The target was a histidine kinase from Bacillota, or possibly a single domain of one. The binding site consisted largely of loops, including the stretch from arginine through proline, leucine and valine to a phenylalanine. It mixed greasy side chains with many lysines and arginines.

Target sequence: MPGGKKVGELMVSLAEYPFVYDTDSLKDAVRVLKEYLNEGKSHRSLLVFSKTKKVAGEKELVGILTVRDILNTIKKNRKCPGEADIFMSWALFYHKDVLEECLVTTVGRAVRPLVKAFVQADDSVTKAVELMMNNNVNLLPVFENKKAVGVIRALDILDYIGELVES

The starting design was an 81-residue minibinder: MTNEEKAKRAAYDYALEKYGSEDTKIKIEGAGTNSDGEDYILVYVRVYDADDPYPELYSDNDEFVRIWYDVKTEEAEVVAQ

Modelled complex:
Amino acid sequence: MPGGKKVGELMVSLAEYPFVYDTDSLKDAVRVLKEYLNEGKSHRSLLVFSKTKKVAGEKELVGILTVRDILNTIKKNRKCPGEADIFMSWALFYHKDVLEECLVTTVGRAVRPLVKAFVQADDSVTKAVELMMNNNVNLLPVFENKKAVGVIRALDILDYIGELVES
Amino acid sequence: MTNEEKAKRAAYDYALEKYGSEDTKIKIEGAGTNSDGEDYILVYVRVYDADDPYPELYSDNDEFVRIWYDVKTEEAEVVAQ
Repeated sequence: MPGGKKVGELMVSLAEYPFVYDTDSLKDAVRVLKEYLNEGKSHRSLLVFSKTKKVAGEKELVGILTVRDILNTIKKNRKCPGEADIFMSWALFYHKDVLEECLVTTVGRAVRPLVKAFVQADDSVTKAVELMMNNNVNLLPVFENKKAVGVIRALDILDYIGELVES
Repeated sequence: MTNEEKAKRAAYDYALEKYGSEDTKIKIEGAGTNSDGEDYILVYVRVYDADDPYPELYSDNDEFVRIWYDVKTEEAEVVAQ
């Protein structure tokens, strides 16, 4: 078949994935992730939407916020007590009030710029796998031109591979 | 100049025209593309207060803009309104 399997055929709806706004704090993002964990869901990332900006009448998808992005932001936050020494920064986890102060940074500051780690719905699943590997991510936002339309996950691709092998 | 350098310059100039004032500063936060033919380059731009004494510390009032640079036309435009 020409072109092979397309990302749009395996993607899932943005509405089914947890999210925060770019104006929310990292504390809010941590709360959302923890609530999902308490419900038995182990999401390790959140969609990040713009609070105010739209593309084609829908809120702009700014990027994906991962647990790694949160921890890296805490590590680099100069308002945290201690020096640039990473061991001094992590000692803050013993002091709730100080840790909370480190989490007032907005999500928009913590999210990496969405300039490469995404796919178009018309892209091949092969391209999605390559981008996941090269960017060390298990999830990519899916676009139709400039509009976000879905998410493709490594597990969705694995499930498809499993169907091919079993058929 | 590489296409990425052209894109950053165009995005900076665009953001300066649209958001620039003596009260704001503009910083390129990232640029890249996933286009196989490099048909476009996305540029992520921060617009923040010129008077911010700690520009490395983000403010709720900062504006982030994603700009689409068309490599063939050499024109920049915002992705979202």

All structures and outcomes here are unverified computational predictions, not measurements. Each mutant was made from the best binder so far, called the template, and compared with it.

## Mutant 1: N34E

N34E was predicted to bind more weakly than the starting design. The binder's N34 sat in a loop and rested against target F118. Glutamate is longer and charged, which may have suited that aromatic neighbour poorly, but the mutant could not be placed on the target with confidence, so its contacts were unknown.

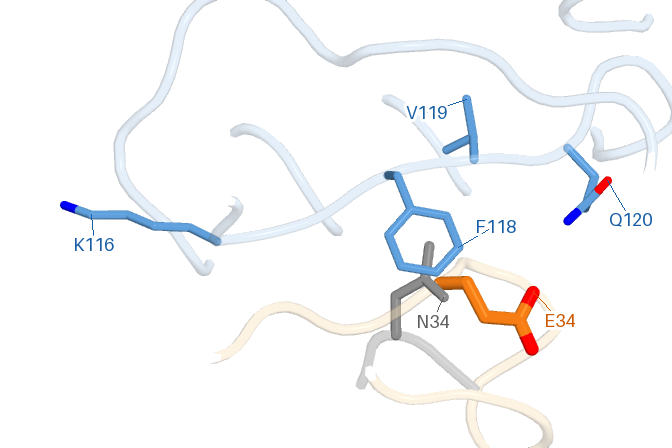
N34E near target K116, F118, V119 and Q120, with the old side chain in gray, the new one in orange and target residues in blue. In every panel, a dashed line is a polar contact in that particular model; only those that persist from model to model count as bonds in the text.

## Mutant 2: A31V+N34I

Predicted binding also weakened with A31V+N34I. In the template, A31 on the binder's first strand only grazed target V115, while N34 lay on target F118. Both replacements were branched and hydrophobic, plausible partners for those residues, yet no reliable complex emerged. The effects of the two could not be separated.

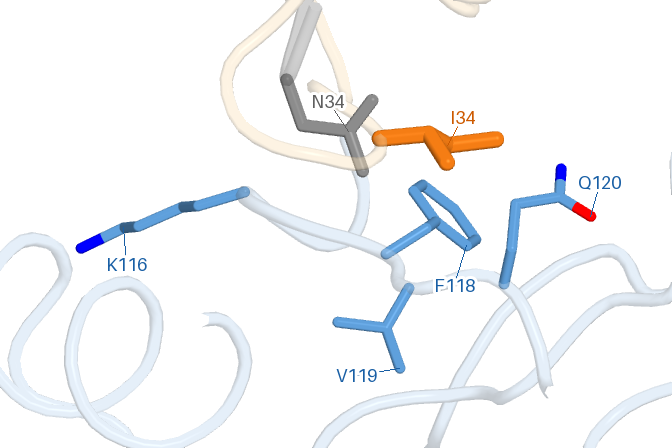
N34I with target K116, F118, V119 and Q120.

## Mutant 3: Y44R+R66Y

Y44R+R66Y gave weaker predicted binding. The binder's Y44, on the second strand, had packed against target P113, and R66, on the third, had formed a salt bridge with target E60. The mutant traded the ring for a charge and the charge for a ring. Either change could have mattered, and its binding mode was too uncertain to tell.

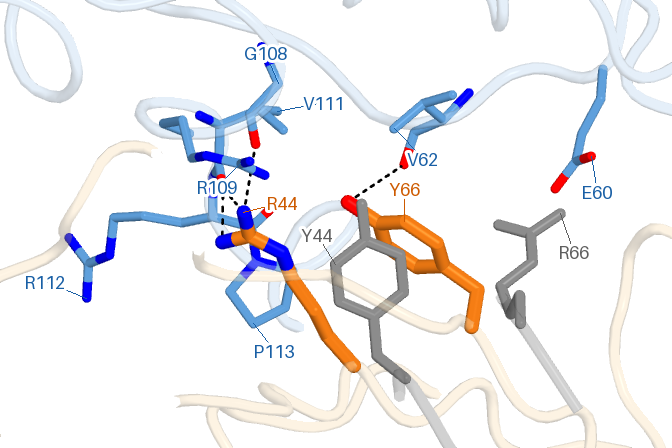
Y44R+R66Y among target residues including E60, V62, R112 and P113.

## Mutant 4: E63R

The E63R mutant was expected to bind more weakly. The binder's E63, on the third strand, had no consistent target contact, and the mutant's position was unresolved, so contacts offered no explanation. Reversing a negative charge may have been unfavourable near such a basic site.

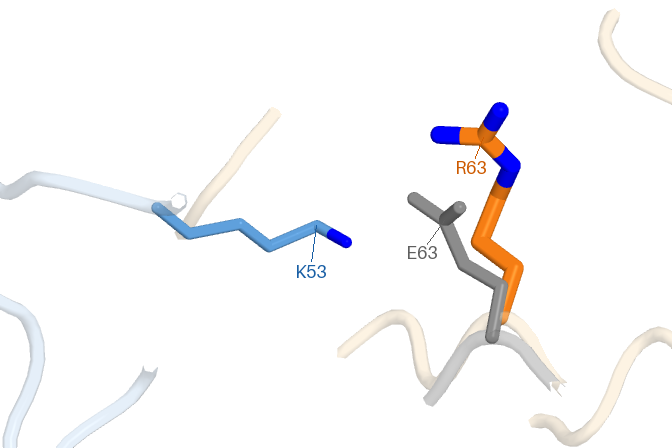
E63R overlaid on the template's pose, with target K53.

## Mutant 5: G32Y+S59Y

With G32Y+S59Y, predicted affinity fell. The binder's G32, on the first strand, had brushed target V115, and loop residue S59 had brushed target R109. Two large rings may have demanded more room than was available, though no dependable structure showed whether either one clashed.

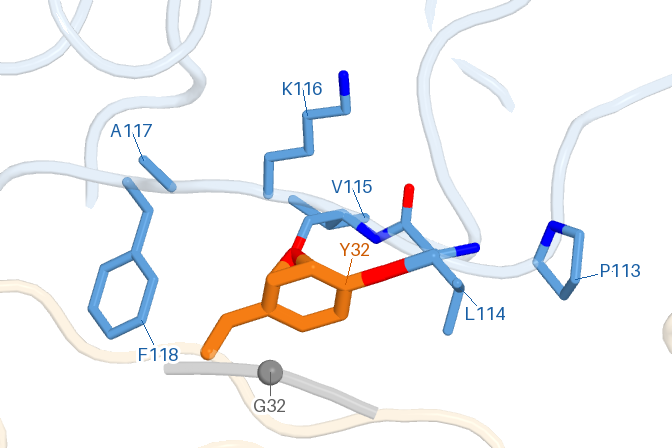
G32Y beside the target segment from P113 to F118.

## Mutant 6: N34W

N34W was predicted to bind more weakly. Tryptophan could in principle have stacked on target F118, where the asparagine had rested, but the model settled on no clear arrangement. Acidic, branched and aromatic replacements had now all appeared in losing mutants, suggesting that this loop position preferred a compact, neutral, polar residue.

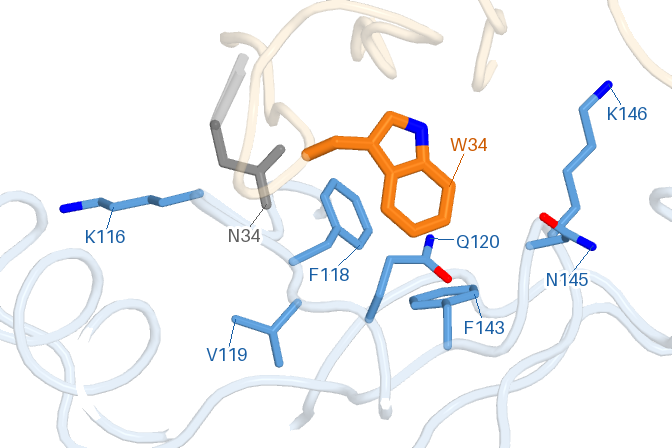
N34W with nearby target residues including F118, F143, N145 and K146.

## Mutant 7: Y40K

Weaker binding was the prediction for Y40K too. The binder's Y40, on the second strand, had made only glancing contact with target F118 and Q120. Lysine removed the ring and added positive charge near target K146. Repulsion was a possible cause, but the mutant's placement was too doubtful to confirm it.

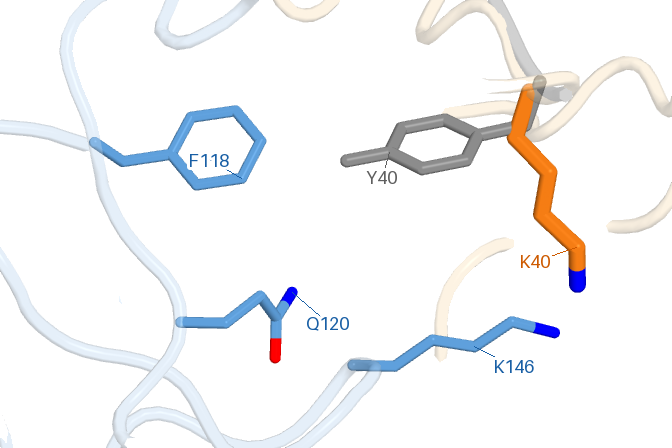
Y40K overlaid on the template's pose, with target F118, Q120 and K146.

## Mutant 8: A80K

A80K lowered the predicted affinity. Near the end of the binder chain, A80 had nestled against target K53 and E60. A lysine might have paired with the glutamate, but it also brought bulk and a like charge toward the target's lysines. No trustworthy complex was obtained to weigh these effects.

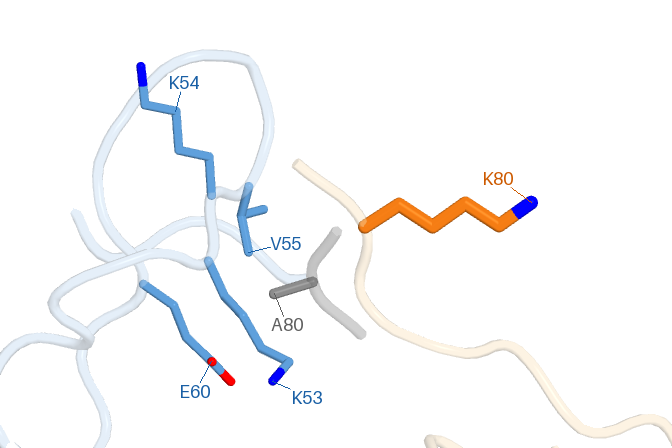
A80K overlaid on the template's pose, with target K53, K54, V55 and E60.

## Mutant 9: T33D

T33D was modelled as binding more weakly. The binder's loop residue T33 had lightly touched target K116, so an aspartate offered a possible salt bridge. The mutant could not be docked convincingly, however, and the old contact did not explain the loss. A nearby opposite charge was evidently not enough.

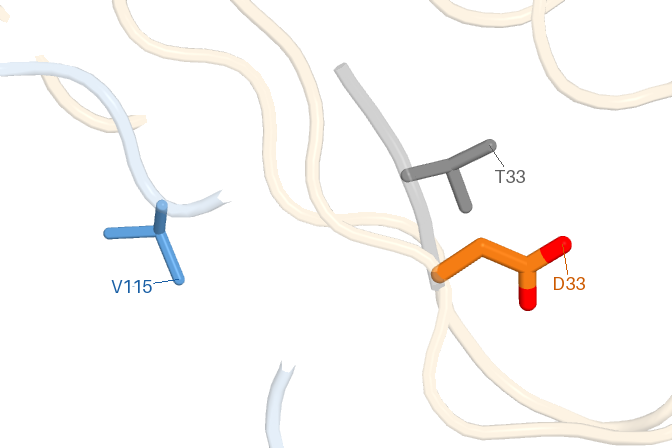
T33D next to target V115.

## Mutant 10: G32V+E63Q

For G32V+E63Q, the prediction was again weaker binding. Valine put a branched side chain where the binder's G32 had skimmed target V115, and glutamine neutralised E63, which had no regular partner. Crowding and loss of negative charge were both candidates, but the mutant's contacts remained undetermined.

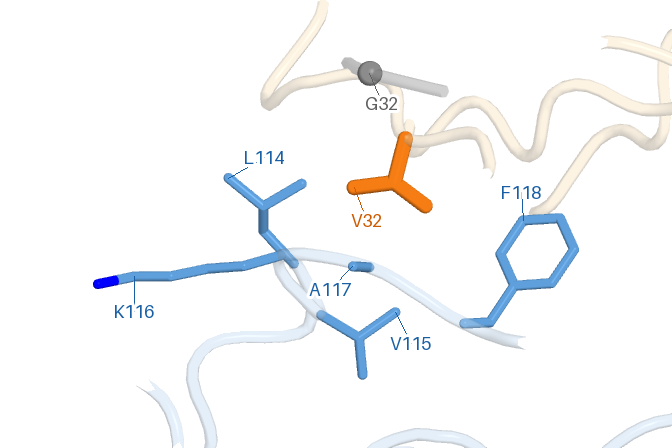
G32V beside the target segment from L114 to F118.

## Mutant 11: A31Y

A31Y was predicted to hold the target more weakly. The binder's alanine had only just reached target V115, and the tyrosine mutant had no well-defined position on the target. A broad, rigid ring may have been the wrong shape for this part of the first strand.

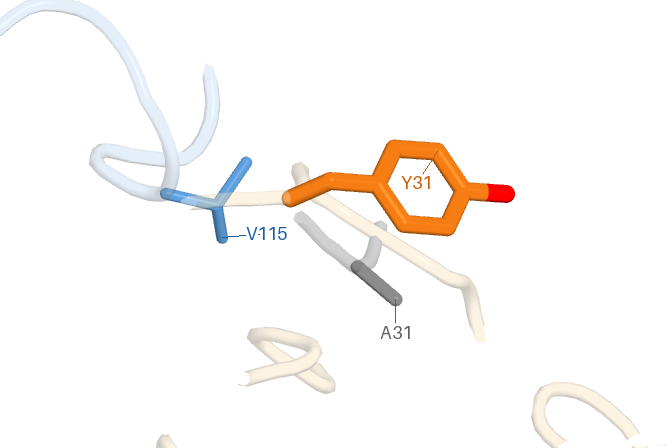
A31Y overlaid on the template's pose, with target V115.

## Mutant 12: S59D

Computed binding was weaker with S59D. The binder's S59 had been in marginal contact with target R109, an appealing partner for aspartate. The modelled complex was too uncertain to establish any such pairing, and the contacts left the result unexplained.

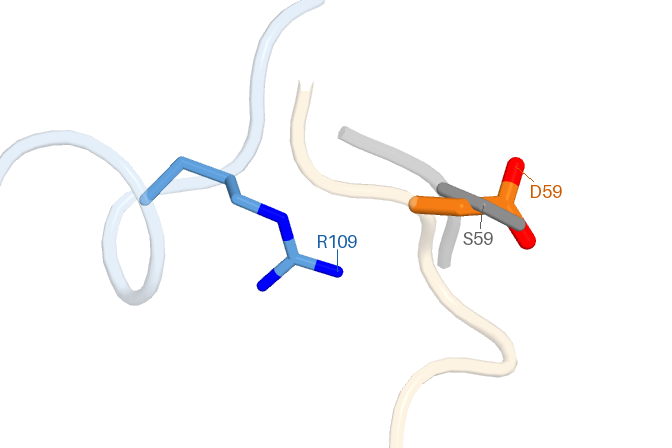
S59D overlaid on the template's pose, with target R109.

## Mutant 13: Y44F+R66L

Y44F+R66L was expected to bind more weakly as well. Phenylalanine kept the ring that had lain on target P113 but dropped its hydroxyl, while leucine could not reproduce the salt bridge to target E60. With no credible binding mode and two simultaneous changes, neither loss could be blamed. The starting design remained the template.

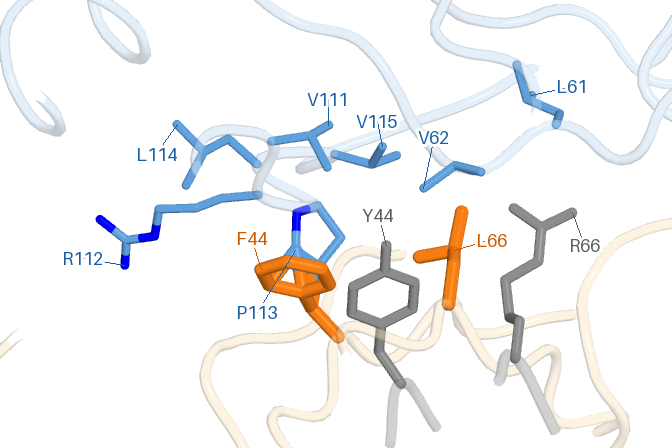
Y44F+R66L with target L61, V62 and the segment from V111 to V115.

## Mutant 14: E17A+A31I

E17A+A31I was predicted to bind more tightly and became the new template. Position 17, in the binder's first helix, had no lasting target contact before or after. I31 still only grazed target V115, though it now also reached K116.

The clearer changes came elsewhere. The binder's T33 gained a backbone-to-backbone hydrogen bond with target K116. Its Y44 left target P113, packed on L114 and hydrogen bonded to the backbone of V115. Isoleucine favours strands and may have helped seat this edge of the binder. Valine does too, but it had been tested only alongside N34I. Neither E17A nor A31I was tried alone, so the gain belonged to the pair.

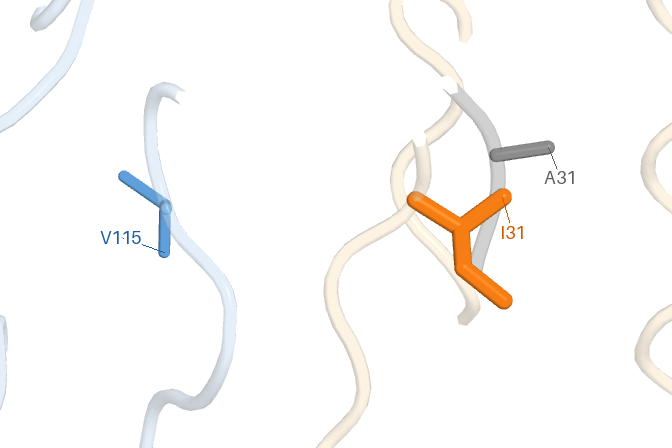
A31I next to target V115.

## Mutant 15: E29D

Adding E29D tightened predicted binding further, and it was carried forward. The binder's E29, on the first strand, had lacked a stable partner, whereas D29 packed against target R112 and formed a salt bridge with it. The charge was unchanged, so the shorter side chain probably positioned it better.

The gain came despite the loss of other contacts present in the template: binder S35 with target K127, binder Y44's packing on target V115, and a salt bridge between binder E63 and target K53.

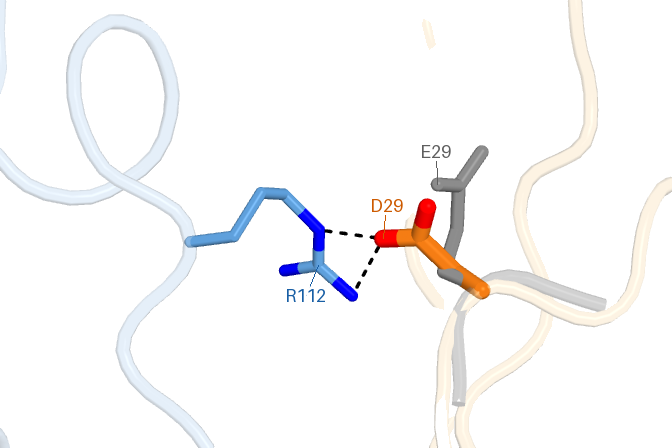
E29D next to target R112.

## Mutant 16: G32A+R66T

G32A+R66T was predicted to bind far more tightly, and it took over as the template. The binder's G32 had only skimmed target V115, K116 and F118, but A32 packed against K116 and A117. Nearby, binder N34 gained hydrogen bonds to the target's F118 backbone, D123 and K127. A methyl group may have filled a small gap and steadied the strand without the bulk of valine or tyrosine.

Meanwhile, binder R66 had packed on target E60 and V62 and salt bridged to E60, whereas T66 scarcely reached E60. Binder D29 also lost its salt bridge to target R112, and Y44 its hydrogen bonds to the target's V62 and V115 backbone. Those interactions were therefore dispensable in this setting. Threonine, smaller than the tyrosine and leucine tried earlier, may have let the binder settle differently, but the two substitutions shared the credit.

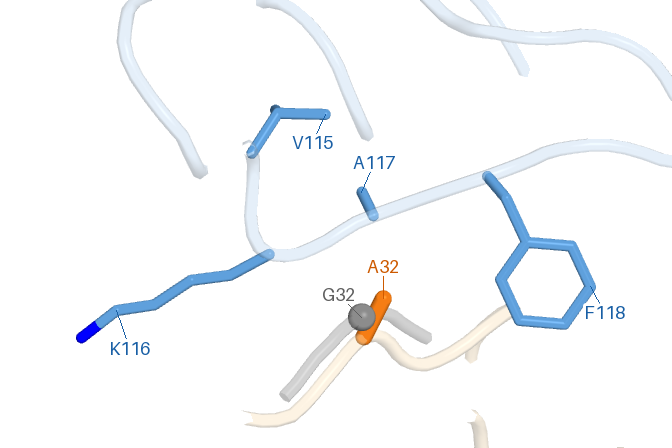
G32A beside target V115, K116, A117 and F118.

## Mutant 17: A32W

A32W was predicted to bind far more weakly, so the template was kept. Where the binder's alanine had packed on target K116 and A117, tryptophan spread across G63, V115, K116, F118, P141 and F143 and hydrogen bonded to the V115 backbone. Binder T66 gained a hydrogen bond to target E60, but binder L42 lost its packing on target F143.

The ring probably acted as a wedge, making contacts of its own while disturbing the surrounding fit. Touching more of the target did not make a better design.

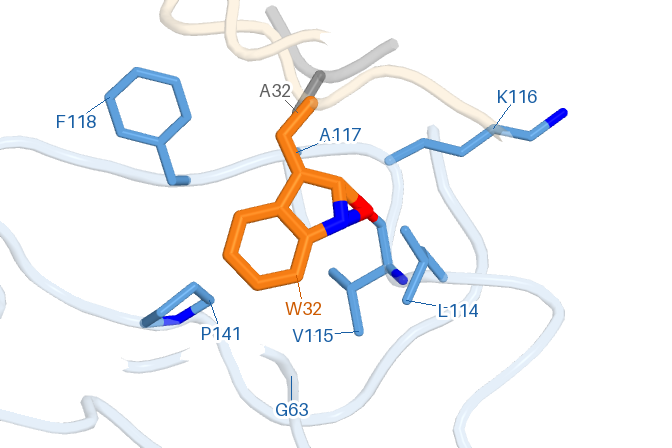
A32W among target residues including G63, V115, K116, F118 and P141.

## What the predictions favor

The best design was mutant 16, carrying E17A+E29D+A31I+G32A+R66T. It had a confidently modelled interface and was predicted to bind far more tightly than the starting design.

Final sequence: MTNEEKAKRAAYDYALAKYGSEDTKIKIDGIATNSDGEDYILVYVRVYDADDPYPELYSDNDEFVTIWYDVKTEEAEVVAQ

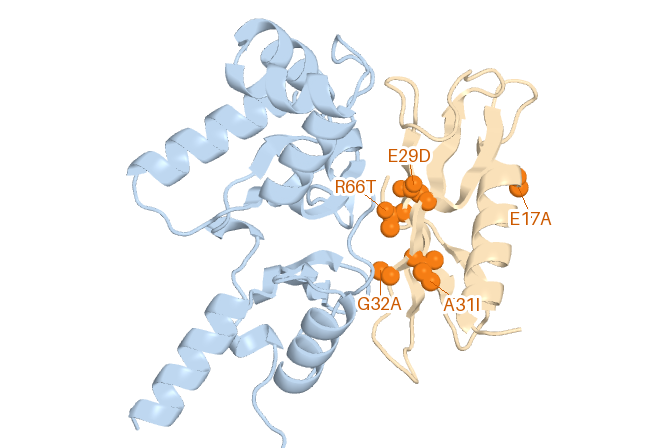
The final complex, with the target in pale blue, the binder in pale orange and side chains that differ from the start as orange spheres.

The predictions favored a close fit along target K116 to F118. That meant a small alanine at binder position 32, backbone hydrogen bonds from T33, and an asparagine at 34 that could both rest on target F118 and hydrogen bond to its surroundings. Isoleucine at 31 and threonine at 66 were favored as members of pairs, and aspartate at 29 helped even though its salt bridge did not last.

Hydrophobic and aromatic side chains carried much of the remaining interface. Binder L42 and W68 covered target F118 and F143, Y40 met target N145 and K146, Y44 lay on target L114, and Y58 and F64 packed on target R112. Acidic binder residues D60 and E77 paired with target R109 and K146. The binder's tail, V79 to Q81, lay along target K53 to V55, with a backbone hydrogen bond to K54. Most of these positions were never varied, so their roles were inferred from the model alone.

The predictions argued against bulk at binder position 32, tyrosine at 31, replacing N34, and new positive charges at 40, 63 or 80. Aspartate at 33 or 59 also fared worse despite basic neighbours on the target. Overall, they favored modest side chains that let the binder's backbone lie close to the target's loop.